# Antibody mutations on an FMN-binding protein: reading the interface around a loop lysine

The residue to watch on this target is a lysine in a loop, beside a strand that ends in cysteine, threonine and glycine. It is a positive charge within reach of the antibody's light chain. The target is a pyridoxamine 5'-phosphate oxidase-related, FMN-binding protein from bacteria, and the binder is an antibody Fv with a heavy and a light chain. Computed models, not laboratory measurements, supply every structure and every binding outcome described here.

Target sequence: MNEVFSILQQNPVVGFATVDEHGNPQARAFQVMLIEDGKIYFCTGSGKCVYQQIQTHPYVAFTVTSPQYVSVRVEGTTQFVDDLALKERILEKNPTVKAIYQSADNPVFKIFYLEHGKAEIFDLSTLPPKRQNFTF

Starting antibody: VH: QVQLQQPGTELVNPGASLKMSCKTSGYTFTSFFIHWVKQTPGQGLEWIGAILAKNGETSYSQKFKGKATLTTDTSSSTAYMQLSSLTSEDSAVYYCARAYYPSFAYWGQGTSVTVSS VL: QIVLTQSPSSLAVSVGEKVTLSCKSSQSLFTPIESDIALAWYQQKSGRSPKLLLHWASERASGVPDRFTGSGSGTDFTLTISSVKAEDLAVYYCQQKLELPATFGGGTKLEIK

The predicted pose of the binder on its target:
């Protein structure tokens, strides 16, 4: 899993998939905010459709492909967390999040993470290509 | 109901300082930034800076560093902006606004400042 | 810092007409943090403070009539009033909060004939 985390830290903007109220796939870009203690953290606003989708159907998937054609796929169950100190660290590290949400006390500022699931690395940057699978 | 109250007008002499108030009600004062915005006919709306009462954290536009100083009084739920060394360029309407996400949903009525020559 | 350019600077229309106001940004207002656009629109009537109309480029604030719609992506945004009413006499501003300092467009003055 450390290789997965390293790739995500270097390529934090991922394609993130959710399931809507009709069972249809929905996708958009999300940015990895922090990787800590085996948890991959994201943030969103409580007024957004994706917040409701994750609340209703917490199993999600995301993917990113680096410029070197190393692809990571991750799937797993999300959990929301209300941790003021964590919110403060995310705001400190990310000026855009700070500009949008401003304070950790903002009630619409939501943090969620994946801790358990499956991951895959498909590395086309080597010859032969490498494929690695993880359960975490 | 969220409200931000400002004095309506201030007439001041050049070279003086002016401290204006933004008295808040209807929310937890310490949990939100208060932003300050200058409005002039020629410059439109300009962001001055913001302050968080919880810890005194401030952020200033580079243009207003040294001109504006933001403070709060938590006991009265009031934010303040002091403008120093006033000139005719400081004649404007000054708003306080509460930031929420990501927009300024709540505004004071504005303080019209006139610096007489 | 991000510069917002609004056009036209002013216009006059009759009640019932459709109006389209433009806001152009010096850089993209898209954020991949959660796939959104950090652009707001405000209405300001004479002698009053600004009133939030739209945020996230196209989402109406509470109590805003559905004749106000926002659209656009990247750097080019529009505010459309589908059927202007006399009460829509105001100056309209766009604003970004993708980064600090927050910046505003120069405004568009809407007059009613």

Residues are numbered sequentially along each chain as shown, not by an antibody scheme.

The lysine is target K48. In the starting model, light E34 and D36 both form salt bridges with it, and light W56 packs against it. Nearby, light I33 sits against target M33, T96 and V97, while light S35 hydrogen-bonds to A29. The heavy chain covers the other side: K54 pairs with target D105, E57 pairs with K98, and Y100 and Y101 lie against V108. The site therefore mixes charged spots with greasy ones.

## 1. Light K97S

Light K97S is predicted to be tolerated, with no real change, so the starting antibody remains the best design so far. K97 is in CDR-L3 and packs against target Q102. The much smaller S97 only grazes A99 and I100. The salt bridge between light E34 and target K48 also disappears from this model. The likely reading is that the lysine's contact with Q102 contributes little here, since cutting the side chain down costs nothing noticeable.

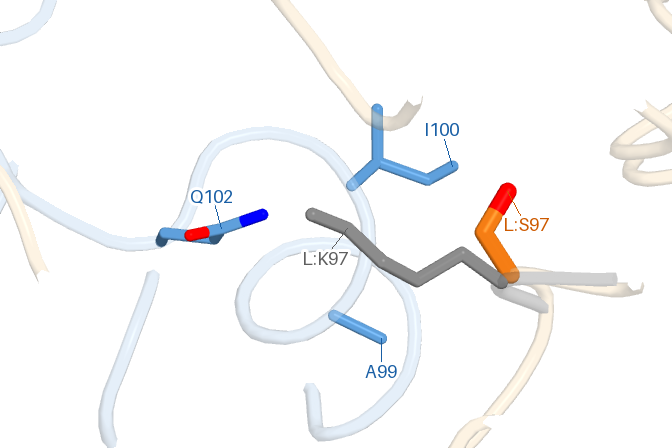
Close-up of light K97S, with the old side chain in gray, the new one in orange and target residues A99, I100 and Q102 in blue. Here and below, any dashes link polar atoms that lie close in one sampled model; the text follows the consensus of the predictions, so the two can differ.

## 2. Light A38L

Light A38L comes out ahead in the prediction and becomes the best design so far. A38, in CDR-L1, is too small to hold a steady contact with the target. L38 packs on target I100. Two neighbors gain contacts as well: light T31 with T96, and light E34 with C43. The probable reason is size and polarity: a larger nonpolar side chain can meet a nonpolar isoleucine that alanine leaves uncovered.

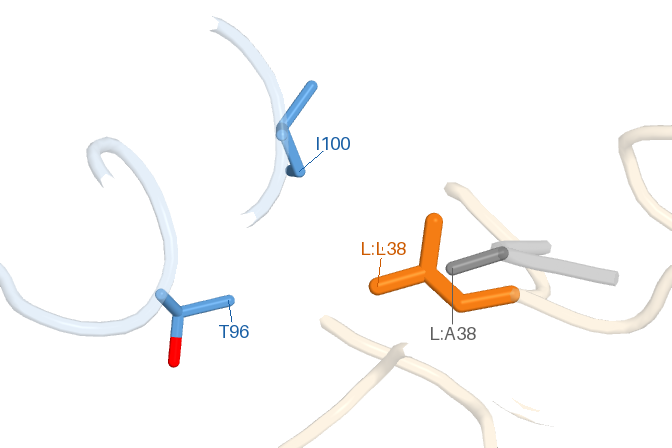
Close-up of light A38L near target residues T96 and I100.

## 3. Heavy A99G

Heavy A99G is computed to be neutral, and the A38L antibody stays the best design so far. A99 opens the contacting part of CDR-H3 and makes only a glancing contact with target Q102. G99 does the same. Removing one methyl group from a residue that hardly meets the target would be expected to matter little.

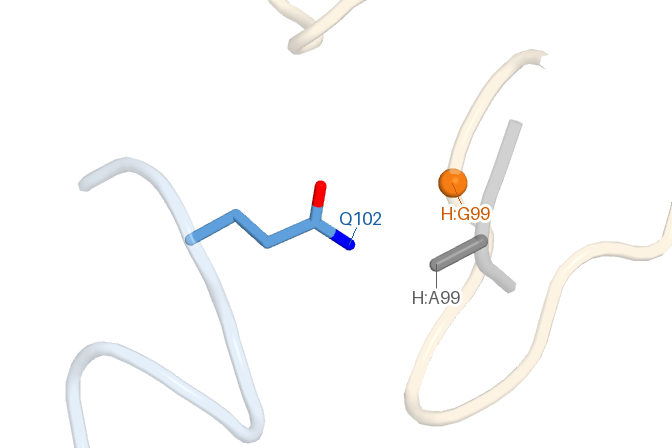
Close-up of heavy A99G near target residue Q102.

## 4. Heavy Y100D, heavy Y101F and light I33P

Together, heavy Y100D, heavy Y101F and light I33P are predicted to be damaging, so the best design so far is unchanged. In CDR-H3, D100 loses the tyrosine's packing on target V108, while F101 keeps I100, Y101 and V108 but drops G45. In CDR-L1, P33 keeps its backbone pairing with Q31 but no longer touches M33 or T96.

Heavy S31, F33 and L52 also lose contacts with S103, K98 and S103 respectively. New contacts from heavy K54 to D105 and light K97 to Q102 don't make up the difference. Lost nonpolar contact is a reasonable suspect, but the trial cannot say which mutation is responsible.

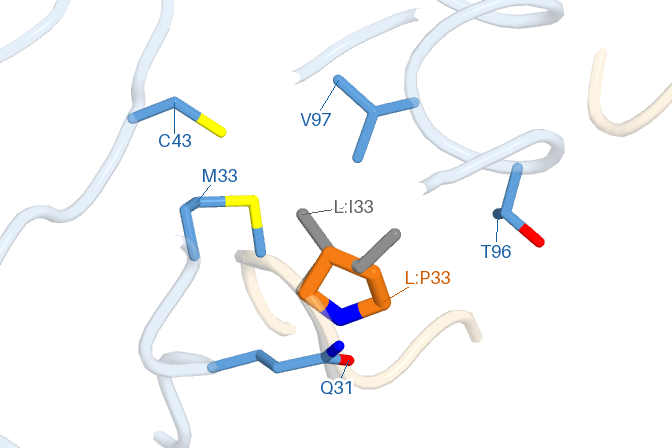
Close-up of light I33P, one of this trial's three mutations, near target residues Q31, M33, C43, T96 and V97.

## 5. Light I33L

Light I33L is computed to be strongly unfavorable, and the A38L antibody remains the best design so far. This is the gentlest swap imaginable on paper: same size, same nonpolar character. L33 keeps the backbone pairing with target Q31 and still packs on Q31, T96 and V97. It loses M33, and light E34 loses C43, while heavy S31 gains a hydrogen bond to D105. Those changes look too small for so large a drop. Perhaps the side chain's shape matters at this spot, but the contacts do not settle it.

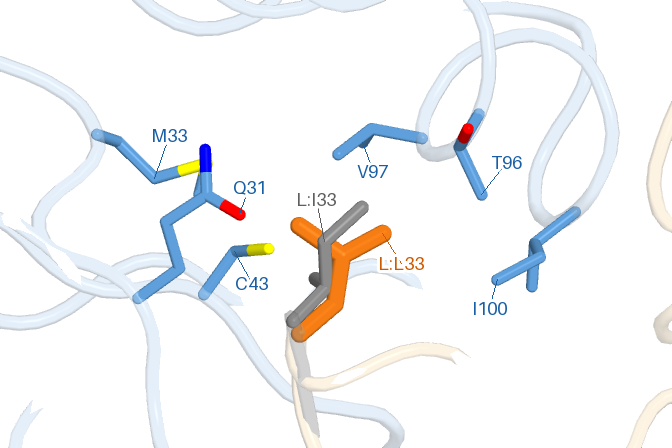
Close-up of light I33L near target residues Q31, M33, C43, T96, V97 and I100.

## 6. Heavy F32Y, light E34D and light L38I

The combination of heavy F32Y, light E34D and light L38I is predicted to be advantageous, and it becomes the best design so far. In CDR-H1, F32 rests on target N106, whereas Y32 rests on P107. In CDR-L1, I38 stays packed on I100, just as L38 was.

The curious one is position 34. D34 keeps the salt bridge with K48, the hydrogen bond to T44 and the packing on F30, but gives up E34's contacts with C43, G45 and Y101. Light T31 and I33 each lose a contact too. The contact list shrinks while the ranking improves, so contacts alone don't explain the gain, and no single mutation can be credited from this trial.

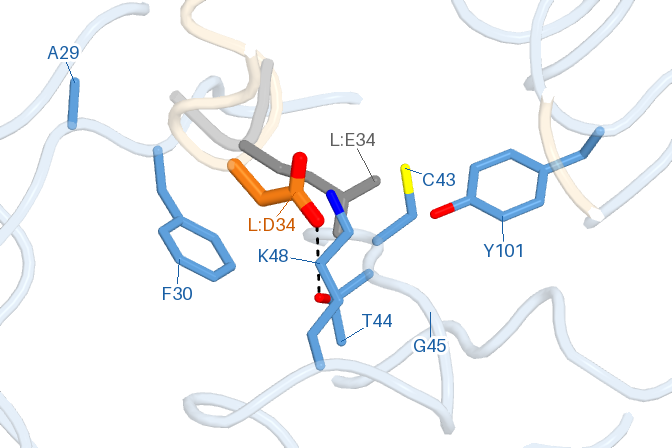
Close-up of light E34D, one of this trial's three mutations, near target residues A29, F30, C43, T44, G45, K48 and Y101.

## 7. Heavy Y32F, heavy E57N and light S35F

Heavy Y32F, heavy E57N and light S35F, taken together, come out far behind in the prediction, so the best design so far holds. Beforehand, Y32 packs on target P107, E57 forms a salt bridge with K98, and S35 packs on R28 and bonds to A29 through both its backbone and its side chain. Afterward, the model cannot place any of the three new residues reliably, so there are no trustworthy new contacts to read. Asparagine does remove the negative charge facing K98, which may contribute, but the three effects cannot be separated.

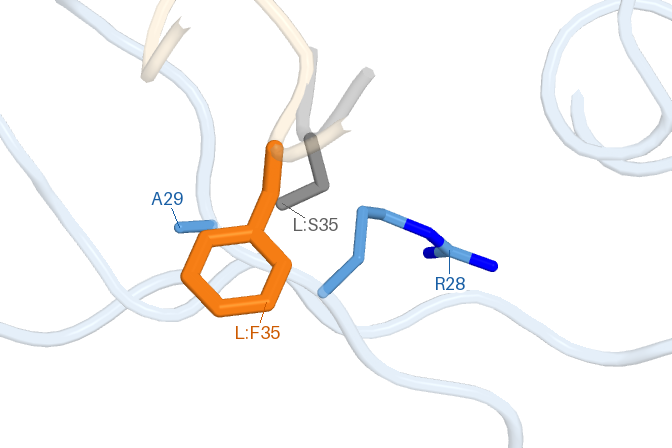
Close-up of light S35F, one of this trial's three mutations, near target residues R28 and A29.

## 8. Light D34V

Light D34V is predicted to be severely damaging, leaving the best design so far as it was. D34 pairs with target K48, hydrogen-bonds to T44 and packs on F30. V34 has none of these and leans on I100 and Y101 instead. The backbone pairings of light I33 with Q31 and light S35 with A29 also vanish, as does heavy Y100's packing on V108. New contacts from light T31 and P32 don't rescue it. The simplest inference is that a nonpolar side chain cannot answer the lysine's positive charge.

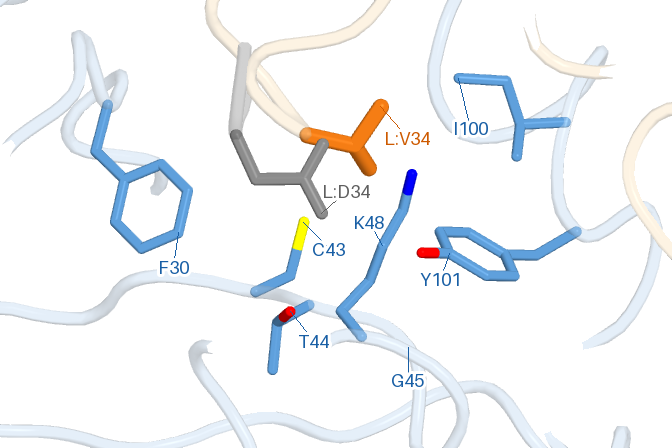
Close-up of light D34V near target residues F30, C43, T44, G45, K48, I100 and Y101.

## 9. Light I33N

Light I33N is computed to be highly unfavorable, and the best design so far does not change. I33 packs on target M33, T96 and V97, and N33 keeps only V97. The backbone pairing with Q31 survives, so that bond alone is evidently not enough to hold the ranking. Asparagine is polar, and it probably makes a poor partner for this largely nonpolar patch.

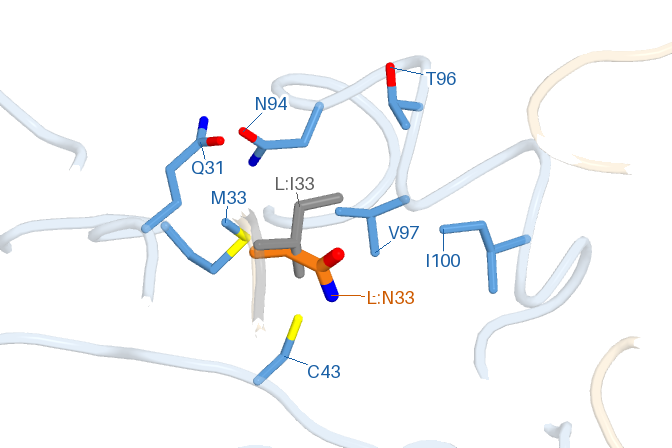
Close-up of light I33N near target residues Q31, M33, C43, N94, T96, V97 and I100.

## 10. Light D34E

Light D34E comes out behind in the prediction, and the best design so far keeps its aspartate. E34 brings back contacts with target C43, G45 and Y101 while retaining the salt bridge with K48 and the hydrogen bond to T44. Light T31 and I33 also gain contacts, and heavy Y101 loses K48.

On a simple count of contacts, glutamate should win, so the contacts don't explain this result. The charge is the same, which leaves glutamate's extra length as a possible cause. Because this mutation is tested alone, it also indicates that aspartate helps in the present background.

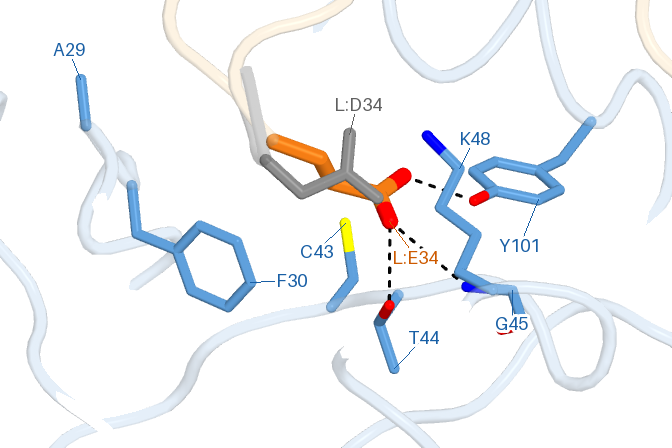
Close-up of light D34E near target residues A29, F30, C43, T44, G45, K48 and Y101.

## 11. Light D34N

Light D34N is predicted to be strongly damaging, so the best design so far stands. This is the cleanest comparison at the position. N34 is nearly the same size as D34, still packs on target F30 and T44, and still hydrogen-bonds to T44. What goes missing is the salt bridge with K48, while light I33 gains packing on Q31. The loss of negative charge is the likely reason for the drop.

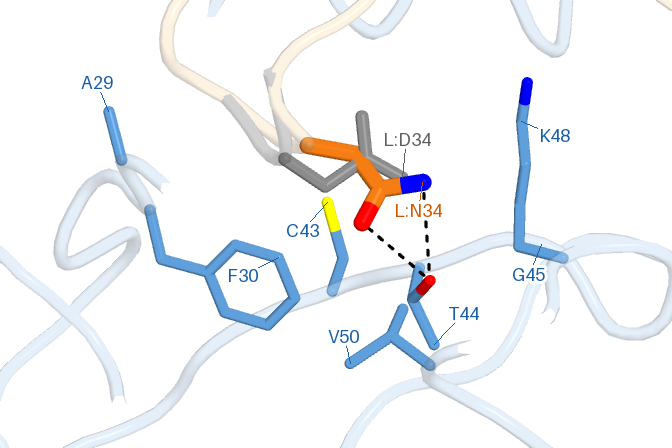
Close-up of light D34N near target residues A29, F30, C43, T44, G45, K48 and V50.

## 12. Light S35G

Light S35G is computed to be unfavorable, and the best design so far retains its serine. G35 keeps the backbone pairing with target A29, but with no side chain it loses the second hydrogen bond, to A29's backbone, and the packing on R28. Heavy Y101 and P102 lose contacts with G45 and I100 as well. The missing hydroxyl probably accounts for at least part of the cost.

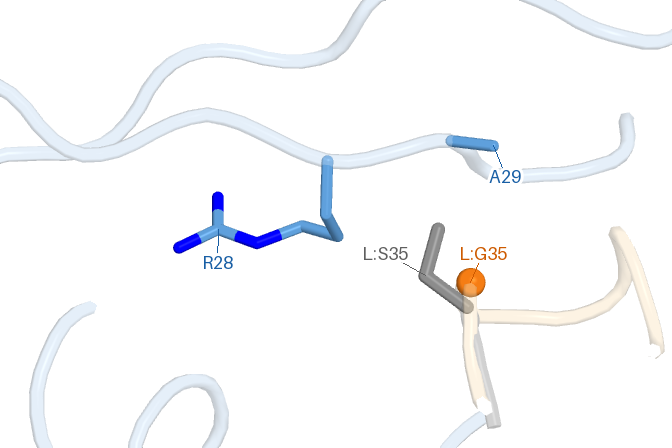
Close-up of light S35G near target residues R28 and A29.

## 13. Heavy Y100D

Heavy Y100D, on its own, is predicted to be tolerated, with the best design so far unchanged. Y100 packs on target V108, and D100 hardly meets it. Heavy P102 also loses I100. In exchange, heavy F33 packs on S103, the backbone of light D34 bonds to K48, and the side chain of light K97 bonds to the backbone of I100. These gains may offset the lost aromatic contact.

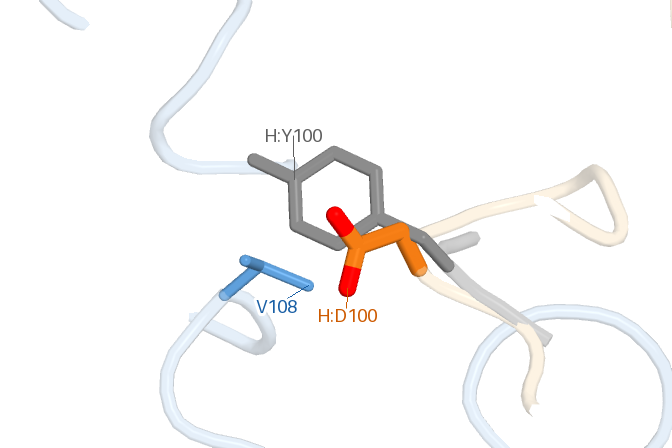
Close-up of heavy Y100D near target residue V108.

## 14. Heavy Y101H, light W56Y and light K97H

As a set, heavy Y101H, light W56Y and light K97H make no real difference in the prediction, and the best design so far carries on. H101 keeps target V108 but loses G45, K48 and Y101. Y56 packs on K48 just as W56 does. H97 swaps a hydrogen bond to the backbone of A99 for faint contacts with A99, I100 and Q102. Retained aromatic character at positions 101 and 56 may help, though a neutral total could also hide opposing effects.

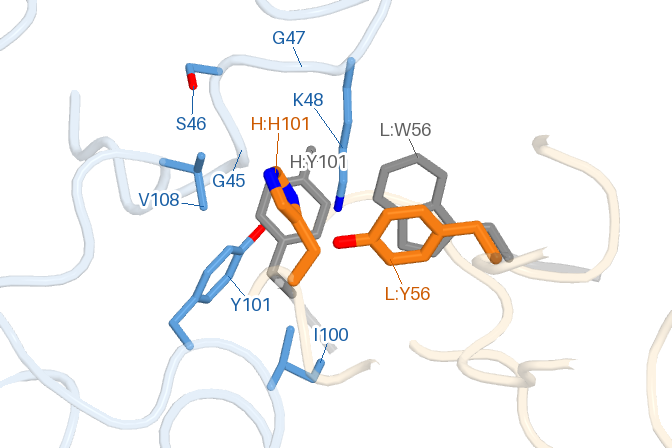
Close-up of heavy Y101H and light W56Y near target residues G45, S46, G47, K48, I100, Y101 and V108.

## 15. Heavy P102S

Heavy P102S is predicted to be advantageous and becomes the best design so far. P102, in CDR-H3, packs on target I100, while S102 only skims A99 and I100. The gains appear next door: the side chain of heavy Y101 now bonds to the backbone of S46, and light K97 bonds to Q102. Heavy Y100 lets go of V108. The new polar contacts plausibly outweigh the lost packing, which would make this an indirect benefit.

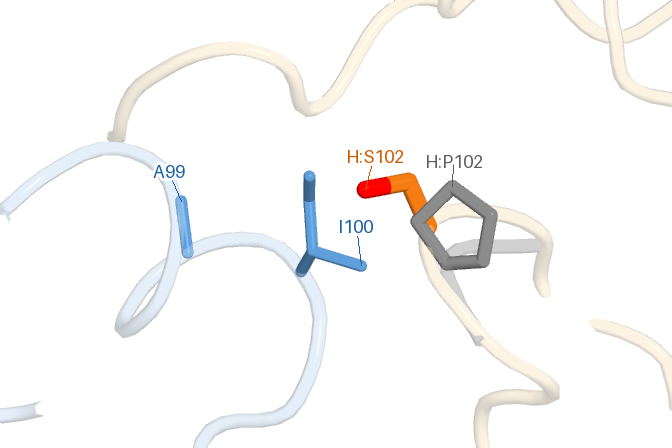
Close-up of heavy P102S near target residues A99 and I100.

## The overall best design

The overall best is the antibody from trial 15. It differs from the start by heavy F32Y and P102S and light E34D and A38I, and it is predicted to rank far ahead of the starting antibody.

Final antibody: VH: QVQLQQPGTELVNPGASLKMSCKTSGYTFTSYFIHWVKQTPGQGLEWIGAILAKNGETSYSQKFKGKATLTTDTSSSTAYMQLSSLTSEDSAVYYCARAYYSSFAYWGQGTSVTVSS VL: QIVLTQSPSSLAVSVGEKVTLSCKSSQSLFTPIDSDIILAWYQQKSGRSPKLLLHWASERASGVPDRFTGSGSGTDFTLTISSVKAEDLAVYYCQQKLELPATFGGGTKLEIK

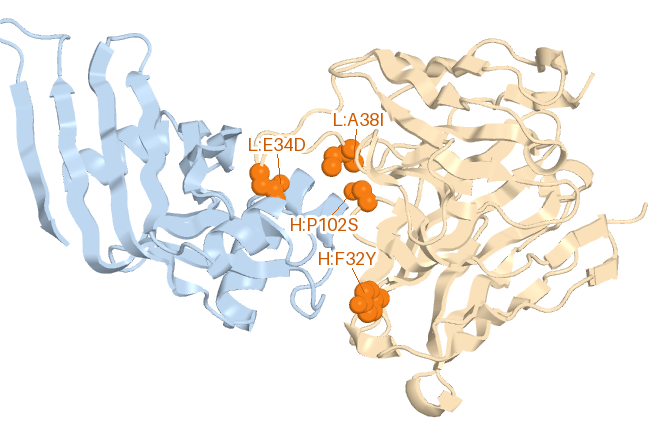
The whole final complex, with the target in pale blue, the binder in pale orange and the side chains that differ from the start as orange spheres.

## What this target wants from a binder

The predictions favor a short acid at light 34, facing target K48 and T44. Aspartate beats glutamate when tested alone, and losing the charge, as with asparagine or valine, costs far more.

At light 33, keep isoleucine against M33, T96 and V97. Leucine and asparagine both fall far behind, and proline appears only in a losing combination. At light 35, keep serine for R28 and A29: glycine loses ground, while phenylalanine's part in its failed trio is unresolved.

At light 38, a larger nonpolar side chain is favored over alanine, to cover I100. Leucine shows this alone; isoleucine succeeds only as part of a combination.

In CDR-H3, serine is favored over proline at heavy 102, and Y101 is worth keeping for its broad contacts, although no trial isolates it. Heavy 99 and 100 have room to vary, as does light 97. Keeping Y32 to meet P107 and E57 to pair with K98 is sensible, but both rest on combined trials.

Above all, avoid removing the negative charge opposite K48, and don't assume that more contacts mean a better predicted binder.